The surface covered by the binder, a nanobody, lay on tetraacyldisaccharide 4'-kinase from Piroplasmida, shown here as a sequence that may be only one domain of the protein. It was a mixed surface of helices, strand edges and loops, where greasy patches sat among arginines and aspartates. The structures and binding outcomes below were all computed from predicted interfaces; none has been measured.

Target sequence: MSNVGVNFGRFIRIRSLSDPSIQLLHFKRTLGFLRAAKSGGAHMLVLGTKHQKSLNYQQLLSQKFDNPTKVTPEIITNAPLNYDVILCFDPIRYAKLLYNINLPCVAISKVEDFYHHRDIPDAFDYLLPLTEDFLDISI

Starting binder sequence: QVQLVESGGGLVQPGGSLRLSCAASRSVIALYDVGWYRQAPGKERESVASHTVDGGTDYADSVKGRFTISRDNAKNTVYLQMNSLKPEDTAVYYCTTGLLRAGRLSWGQGTQVTVSS

Here is the predicted structure of the unmutated complex.
């Protein structure tokens, strides 16, 4: 078990996500990462559009991003060559394809999706739990 | 992908010090684990030091206490401070970045360190 970041990211158990304090830690950690990625000019690959109406998602995007309407396995396989970060709005759909990919992966989804789909926490480095109907994010 | 350029290598006497630097082509190094590997002639490439995105460090037993990895995310640079150098530290040193969990790393071109009288 890694002792670094043991209470953050993919190493936090699903049951702990029912704790509002843990949800806040994930939220803060994920926004800190996205702020660093955005300020650094990261090339983002955005997968899916689910949940985009639940937050002002454009605030999460760097200047350079692609959000393909058709996502082929080749796009995923080649992503480490073309991008710096994957931002996934449909983690249920993409978790299997992203497992162990050599890019930081961010999952944006409702908290209950993380409870019901254990492959999401295993496939993503950062979780942005959506707990309300709309989140107004500024980063 | 991020391109990495090492510098700071050279010839140094035993007991001396060198500081290796690694500049990344893009200001995204804060997003990745970073590390240093080395390869001596006729030997396999070995991990020397690593620095995870969350701040953890790890060192090869042969360099513990003598080498220190650090990074400056604002300058997008990784460092390896090498003290008390020995002839057996002679190698090409490579800067790396990536996610340790994924097992695939981006590599620089390497910089030669030679420790000799």
């Amino acid at each position: 078990m890694s002792n670094v970041g043991v209470n953050f990211g993919r190493f936090i158990r699903i049951r702990s996500l029912s704790d509002p304090s843990i949800q806040l830690l994930h939220f803060k950690r994920t926004l800190g990462f996205l702020r660093a990625a955005k300020s650094g000019g990261a090339h983002m690959l955005v997968l899916g559009t689910k949940h985009q109406k639940s937050l002002n998602y454009q605030q999460l995007l760097s200047q350079k991003f692609d959000n393909p309407t058709k996502v082929t396995p080749e796009i995923i396989t080649n992503a480490p060559l073309n991008y710096d970060v994957i931002l996934c709005f449909d983690p249920i759909r993409y978790a299997k394809l992203l497992y162990n990919i050599n890019l930081p992966c961010v999952a944006i989804s409702k908290v209950e999706d993380f409870y019901h789909h254990r492959d999401i926490p295993d496939a993503f480095d950062y979780l942005l739990p959506l707990t309300e109907d709309f989140l107004d994010i500024s980063i | 992908q991020v391109q990495l350029v090492e510098s700071g290598g050279g010839l140094v006497q035993p007991g001396g010090s060198l500081r290796l630097s690694c500049a990344a082509s893009r200001s995204v190094i804060a997003l990745y684990d970073v590390g240093w590997y080395r390869q001596a002639p006729g030997k396999e490439r070995e991990s020397v030091a690593s620095h995870t995105v969350d701040g953890g460090t790890d060192y090869a037993d042969s360099v513990k206490g003598r080498f220190t990895i650090s990074r400056d995310n604002a300058k997008n640079t990784v460092y390896l401070q090498m003290n008390s150098l020995k002839p057996e530290d002679t190698a090409v040193y490579y800067c790396t970045t990536g996610l340790l969990r994924a097992g695939r790393l981006s590599w620089g071109q390497g910089t030669q360190v030679t420790v000799s009288s």

Residues were numbered sequentially along each chain. In the starting model, binder CDR1 placed L31 against the target's F33, A36 and A37, while R26 formed a salt bridge with D84 and the Y32 side chain hydrogen-bonded to the backbone of D84. In CDR2, D54 paired with the target's R29. In CDR3, L99 lay against N102, L103 and P104, and R101 formed a salt bridge with D125 but also sat near the like-charged R10. Each variant below was built on the reference, meaning the best design up to that point.

**Variant 1: positions 31 and 54**

Note: L to F at position 31 (CDR1) with D to F at position 54 (CDR2) was expected to weaken the complex with the target severely. The reference was kept. L31 had rested on the target's F33, A36 and A37, and D54 had paired with R29. The model settled on no reliable arrangement for either phenylalanine, so the new contacts cannot explain the result. One plausible factor is that phenylalanine has no charge to offer R29, but the two substitutions were not separated.

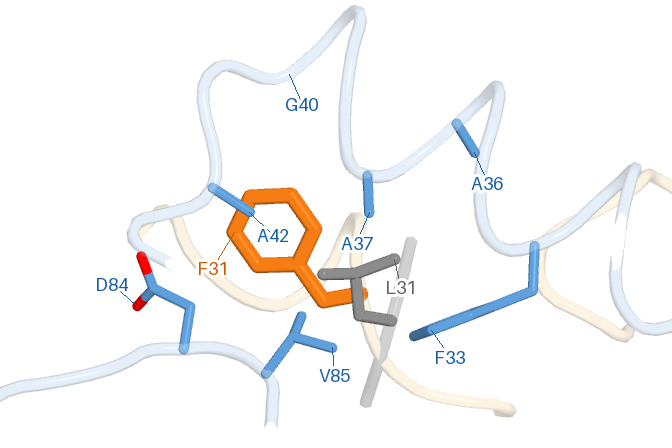
L to F at position 31, with the old side chain in gray, the new one in orange and the target's F33, A36, A37 and D84 in blue. Here and below, any dashes link polar atoms that lie close in one sampled model; only those that persist from model to model count as bonds in the text.

**Variant 2: positions 31 and 102**

L to I at position 31 (CDR1) and A to L at position 102 (CDR3) were together expected to improve binding, and both were carried into the reference. I31 kept the contacts with the target's F33, A36 and A37 and added D84. L102 touched N100 as well as N102, probably because leucine is larger than alanine. The binder also shifted on the target, and the R26 salt bridge and Y32 hydrogen bond to D84 were lost, so the gain cannot be assigned to one residue.

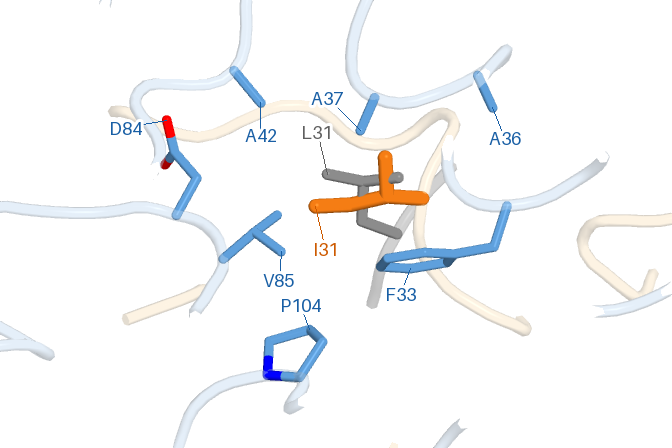
L to I at position 31, beside the target's F33, A36, A37 and D84.

**Variant 3: position 28**

Once V to L at position 28 (CDR1) was in the sequence, predicted affinity was higher, and L28 joined the reference. V28 had touched the target's G40 and A42; L28 kept only A42. Elsewhere, S50 came against F8 and V53 against F33, while Q1 lost its contacts with P80 and S27 its hydrogen bond to D84. The local contacts do not explain the gain, which may owe something to the new CDR2 packing.

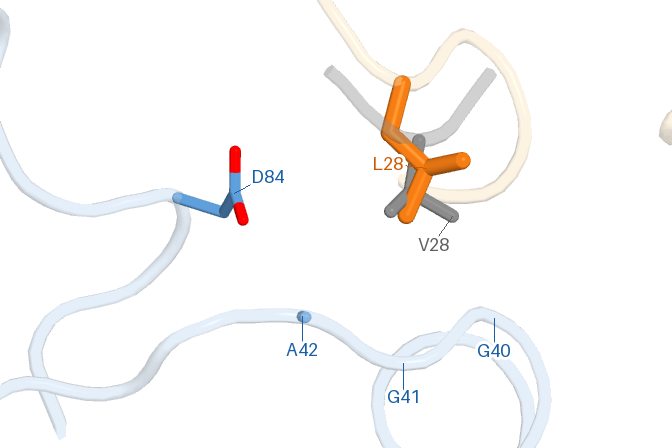
V to L at position 28, near the target's G40, A42 and D84.

**Variant 4: positions 59, 98 and 100**

Put simply, Y to F at position 59 (CDR2), G to F at position 98 and L to V at position 100 (both CDR3) made this binder stick to the target more tightly in the prediction. All three entered the reference. Residue 59 only grazed the target's V4 before and after. F98 packed against V6, which glycine had hardly reached, and V100 lay against G9, R10, R13 and D125, with a backbone hydrogen bond to D125. The larger aromatic surface at position 98 may have helped, but the three effects were not isolated.

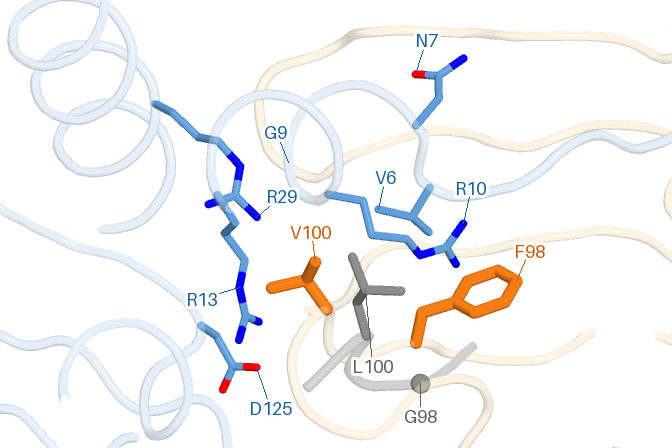
G to F at position 98 and L to V at position 100, with the target's V6, G9, R10, R13 and D125.

**Variant 5: positions 50, 59 and 101**

Consider S to N at position 50 and F to D at position 59, both in CDR2, with R to K at position 101 in CDR3. Together they were predicted to leave binding to the target about the same, and the reference stayed as it was. N50 lost the S50 contact with the target's V4 and the side-chain hydrogen bond to the backbone of G5, and D59 had no lasting contact. K101 gave up some of R101's hydrogen bonds but kept the salt bridge with D125, presumably because lysine is also positively charged.

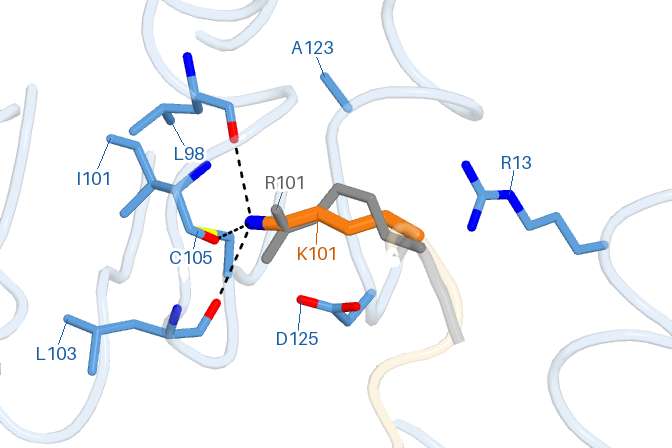
R to K at position 101, with the target's L98, I101, L103 and D125.

**Variant 6: position 99**

Annotation for the binder: L to R at position 99 (CDR3) was predicted to make it bind the target far worse, and L99 was retained. Leucine had packed on the target's L103, P104 and D125. Arginine gained a salt bridge with D125 and several hydrogen bonds to the target's backbone, yet contact with P104 disappeared, as did I31's contacts with D84 and P104. A likely reason is that a charged side chain suited this partly greasy pocket poorly, despite its new polar partners.

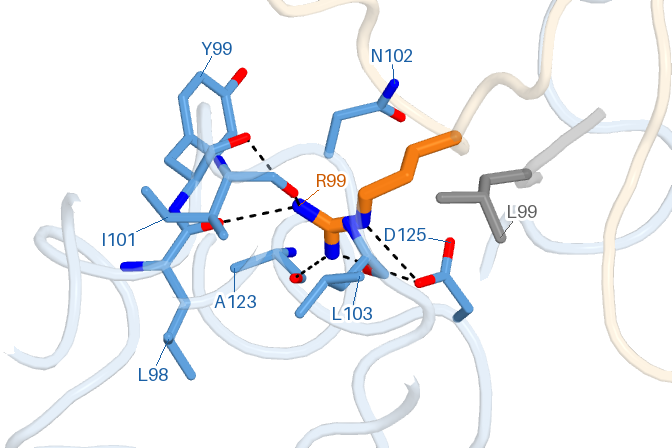
L to R at position 99, with the target's L98, I101, L103 and D125.

**Variant 7: positions 28, 32 and 99**

Note: L to S at position 28 and Y to V at position 32, both in CDR1, with L to M at position 99 in CDR3, were expected to weaken the complex with the target strongly. None was kept. S28 lost the packing on the target's A42 and D84, and V32 lost Y32's contact with P104. M99 still met L103 and D125 but exchanged P104 for N102. The smaller side chains in CDR1 probably covered less of the target, although the share due to each substitution is unknown.

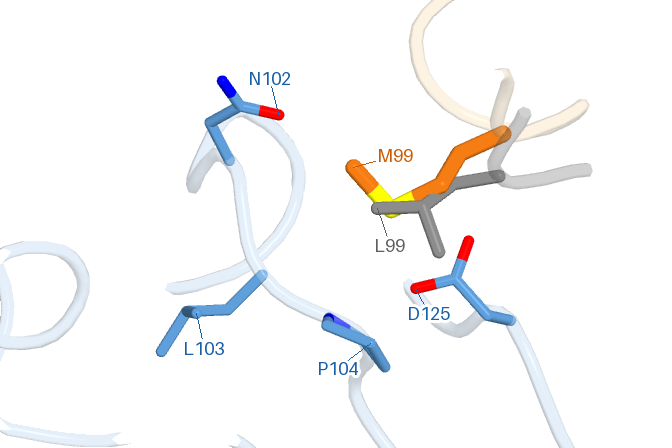
L to M at position 99, with the target's N102, L103, P104 and D125.

**Variant 8: position 100**

V to G at position 100 (CDR3) was expected to weaken binding greatly, so V100 stayed in the reference. Valine had packed on the target's G9, R10, R13 and D125 and held a backbone hydrogen bond to D125. Glycine merely brushed R10, and that hydrogen bond was gone. F98 also came away from V6. The simplest inference is that glycine, having no side chain, left this part of the surface uncovered.

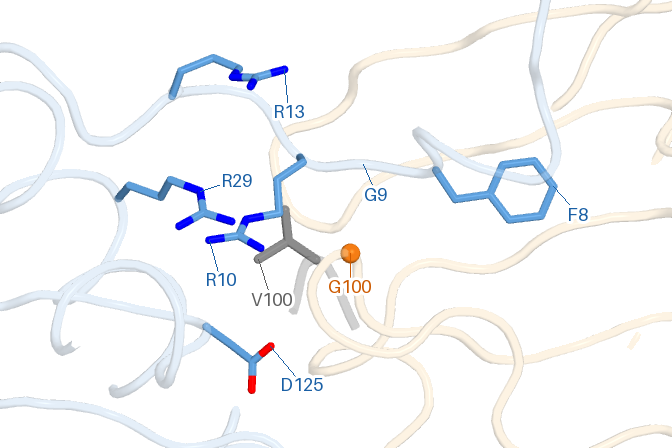
V to G at position 100, with the target's G9, R10, R13 and D125.

**Variant 9: positions 59, 100 and 102**

Once F to N at position 59 (CDR2), V to I at position 100 and L to S at position 102 (both CDR3) were in the sequence, predicted affinity was far lower. The reference was unchanged. I100 kept the backbone hydrogen bond to the target's D125 but packed only on G9, no longer on R10 or R13. N59 and S102 had no lasting contact, whereas F59 and L102 had made only light ones. Isoleucine's extra bulk may have fitted less well than valine, but the mixture leaves this open.

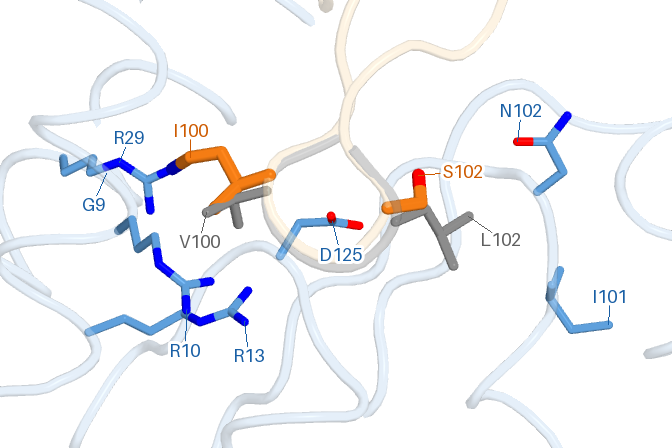
V to I at position 100 and L to S at position 102, with the target's G9, R10, R13 and N102.

**Variant 10: positions 31 and 59**

Put simply, I to A at position 31 (CDR1) and F to I at position 59 (CDR2) made this binder stick to the target much less tightly in the prediction, and neither was adopted. I31 had touched the target's F33, A37, D84 and P104; A31 kept only F33, as expected of a much smaller side chain. I59 lost the slight F59 contact with V4. The pair was not separated.

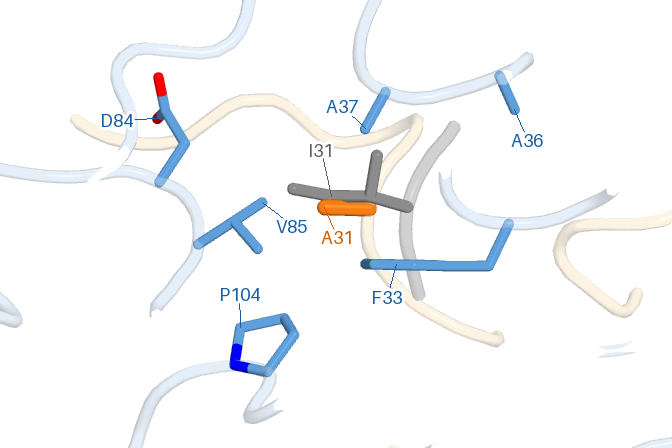
I to A at position 31, with the target's F33, A37, D84 and P104.

**Variant 11: positions 98, 100 and 102**

Consider F to P at position 98, V to P at position 100 and L to G at position 102, all in CDR3. Together they were predicted to hurt binding to the target badly, and the reference was kept. P98 moved from the target's V6 to F8, P100 touched D125 and Y126 but not G9, R10 or R13, and G102 made no steady contact. The whole binder shifted. Two rigid prolines may have reshaped the loop, though no single substitution can be blamed.

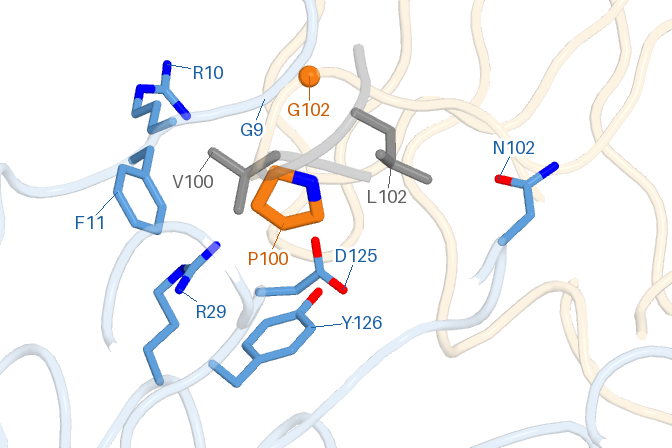
V to P at position 100 and L to G at position 102, with the target's G9, R10, N102 and D125.

**Variant 12: position 50**

Annotation for the binder: S to G at position 50 (CDR2) was predicted to make it bind the target no differently, to within a small margin, and S50 was retained. Serine had packed on the target's V4 and hydrogen-bonded through its side chain to the backbone of G5. Glycine, without a side chain to do either, only skimmed V6. These contacts therefore seem to have contributed little to the predicted binding.

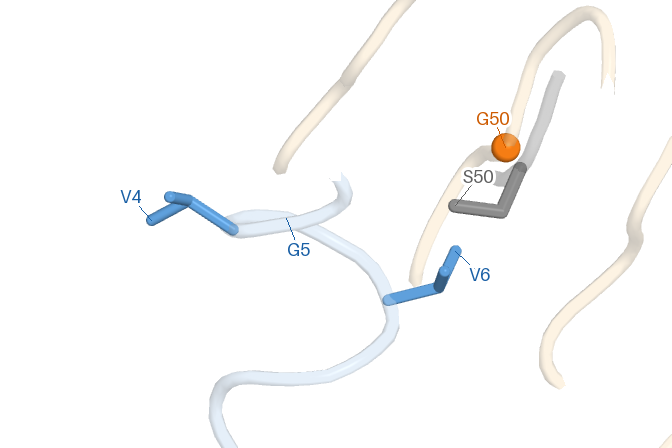
S to G at position 50, with the target's V4, G5 and V6.

**Variant 13: positions 99 and 102**

Note: L to K at position 99 and L to F at position 102, both in CDR3, were expected to weaken the complex with the target severely. The reference stood. K99 formed a salt bridge with the target's D125 and hydrogen bonds to the backbone of I101 and L103, but lost L99's packing on L103 and P104. F102 packed on N100. The binder shifted, and I31 lost D84 and P104. The charge at position 99 may again have been a poor substitute for greasy contact, with F102 as a possible contributor.

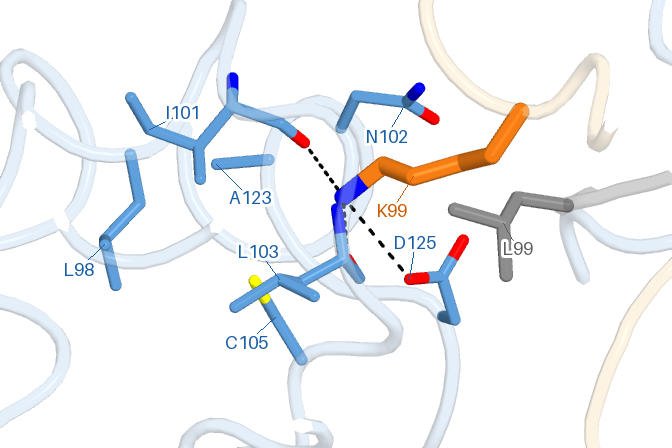
L to K at position 99, with the target's I101, L103 and D125.

**Variant 14: positions 53 and 99**

V to F at position 53 (CDR2) and L to V at position 99 (CDR3) were together expected to weaken binding greatly, and neither was carried forward. F53 reached more of the target than V53 had, adding G32, A36 and Y126 to F33. V99, however, only grazed N102 and D125, having lost L103 and P104. Valine was probably too short to fill leucine's place, but the effect of F53 was not tested separately.

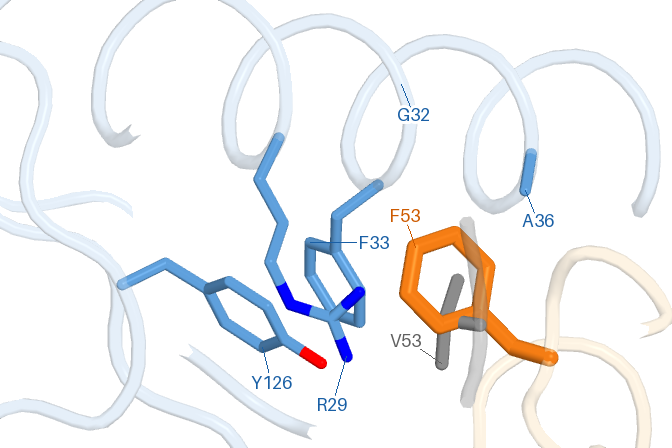
V to F at position 53, with the target's G32, F33, A36 and Y126.

**Variant 15: positions 31 and 58**

Once I to A at position 31 (CDR1) and D to N at position 58 (CDR2) were in the sequence, predicted affinity was far lower, and the reference was kept. A31 again held only the target's F33, losing A37, D84 and P104. N58 kept D58's contact with V4 and added G5. The loss of side-chain bulk at position 31 is the likelier cause, although removing the charge at position 58 cannot be excluded.

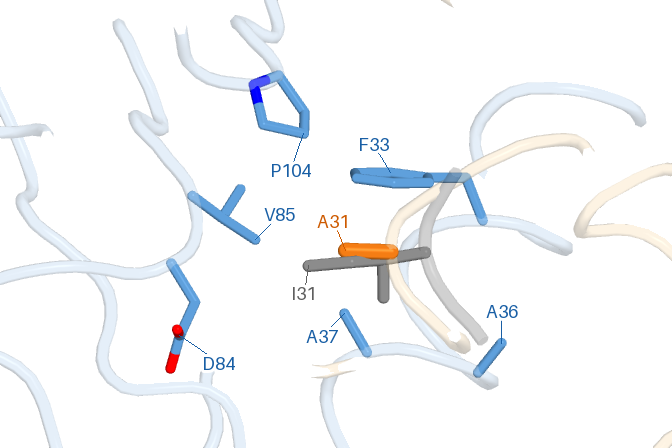
I to A at position 31, with the target's F33, A37, D84 and P104.

**Variant 16: position 100**

Put simply, V to P at position 100 (CDR3), tested alone, made this binder stick to the target less tightly in the prediction, and V100 was retained. Proline touched only the target's D125, losing G9, R10 and R13 along with the backbone hydrogen bond to D125. F98 also lost V6, and S50 its hydrogen bond to G5. Proline's rigid ring probably could not reproduce valine's fit.

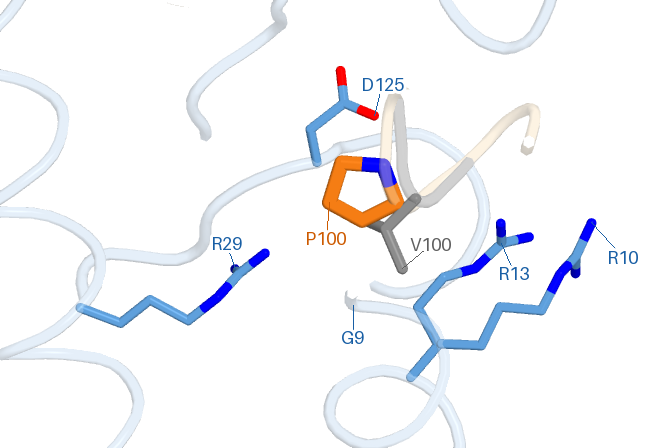
V to P at position 100, with the target's G9, R10, R13 and D125.

**The final reference**

The best design overall was the reference established by variant 4. It differed from the start by V28L, L31I, Y59F, G98F, L100V and A102L, and was predicted to bind far better, through a confidently modelled interface.

Final binder sequence: QVQLVESGGGLVQPGGSLRLSCAASRSLIAIYDVGWYRQAPGKERESVASHTVDGGTDFADSVKGRFTISRDNAKNTVYLQMNSLKPEDTAVYYCTTFLVRLGRLSWGQGTQVTVSS

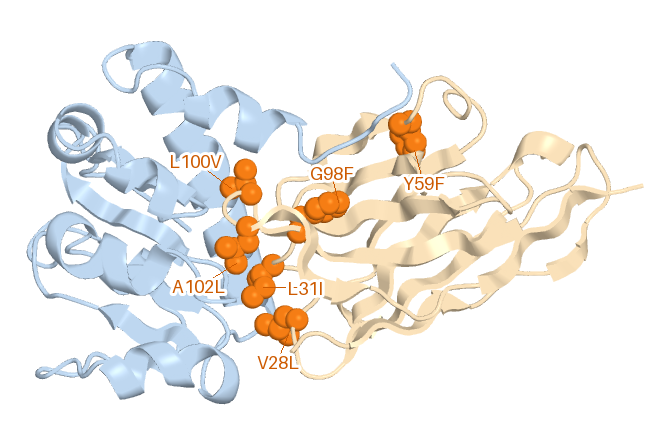
The whole final complex, with the target in pale blue, the binder in pale orange and the side chains that differ from the start as orange spheres.

**What this target wants from a binder**

The predictions favored a binder whose CDR3 carried most of the interface. Position 99 needed leucine against the target's L103 and P104: arginine alone was far worse, and lysine, methionine and valine also failed, though alongside other substitutions. A salt bridge with D125 did not compensate there. Position 100 favored compact valine beside G9, R10 and R13; glycine and proline each lost out alone, while isoleucine was tried only in a mixture. Position 101 suited a long, positively charged side chain facing D125, and lysine appeared tolerable in place of arginine.

In CDR1, position 31 favored isoleucine against F33, A37, D84 and P104. Alanine did badly in two different pairings, and phenylalanine in one. Leucine at position 28 was better than valine, for reasons the contacts left unclear. An aromatic residue at position 98, against V6, and leucine at position 102 arrived within successful combinations, so their separate worth is unproven. Position 50 was permissive. The predictions advised against charge at position 99, and against glycine or proline at position 100.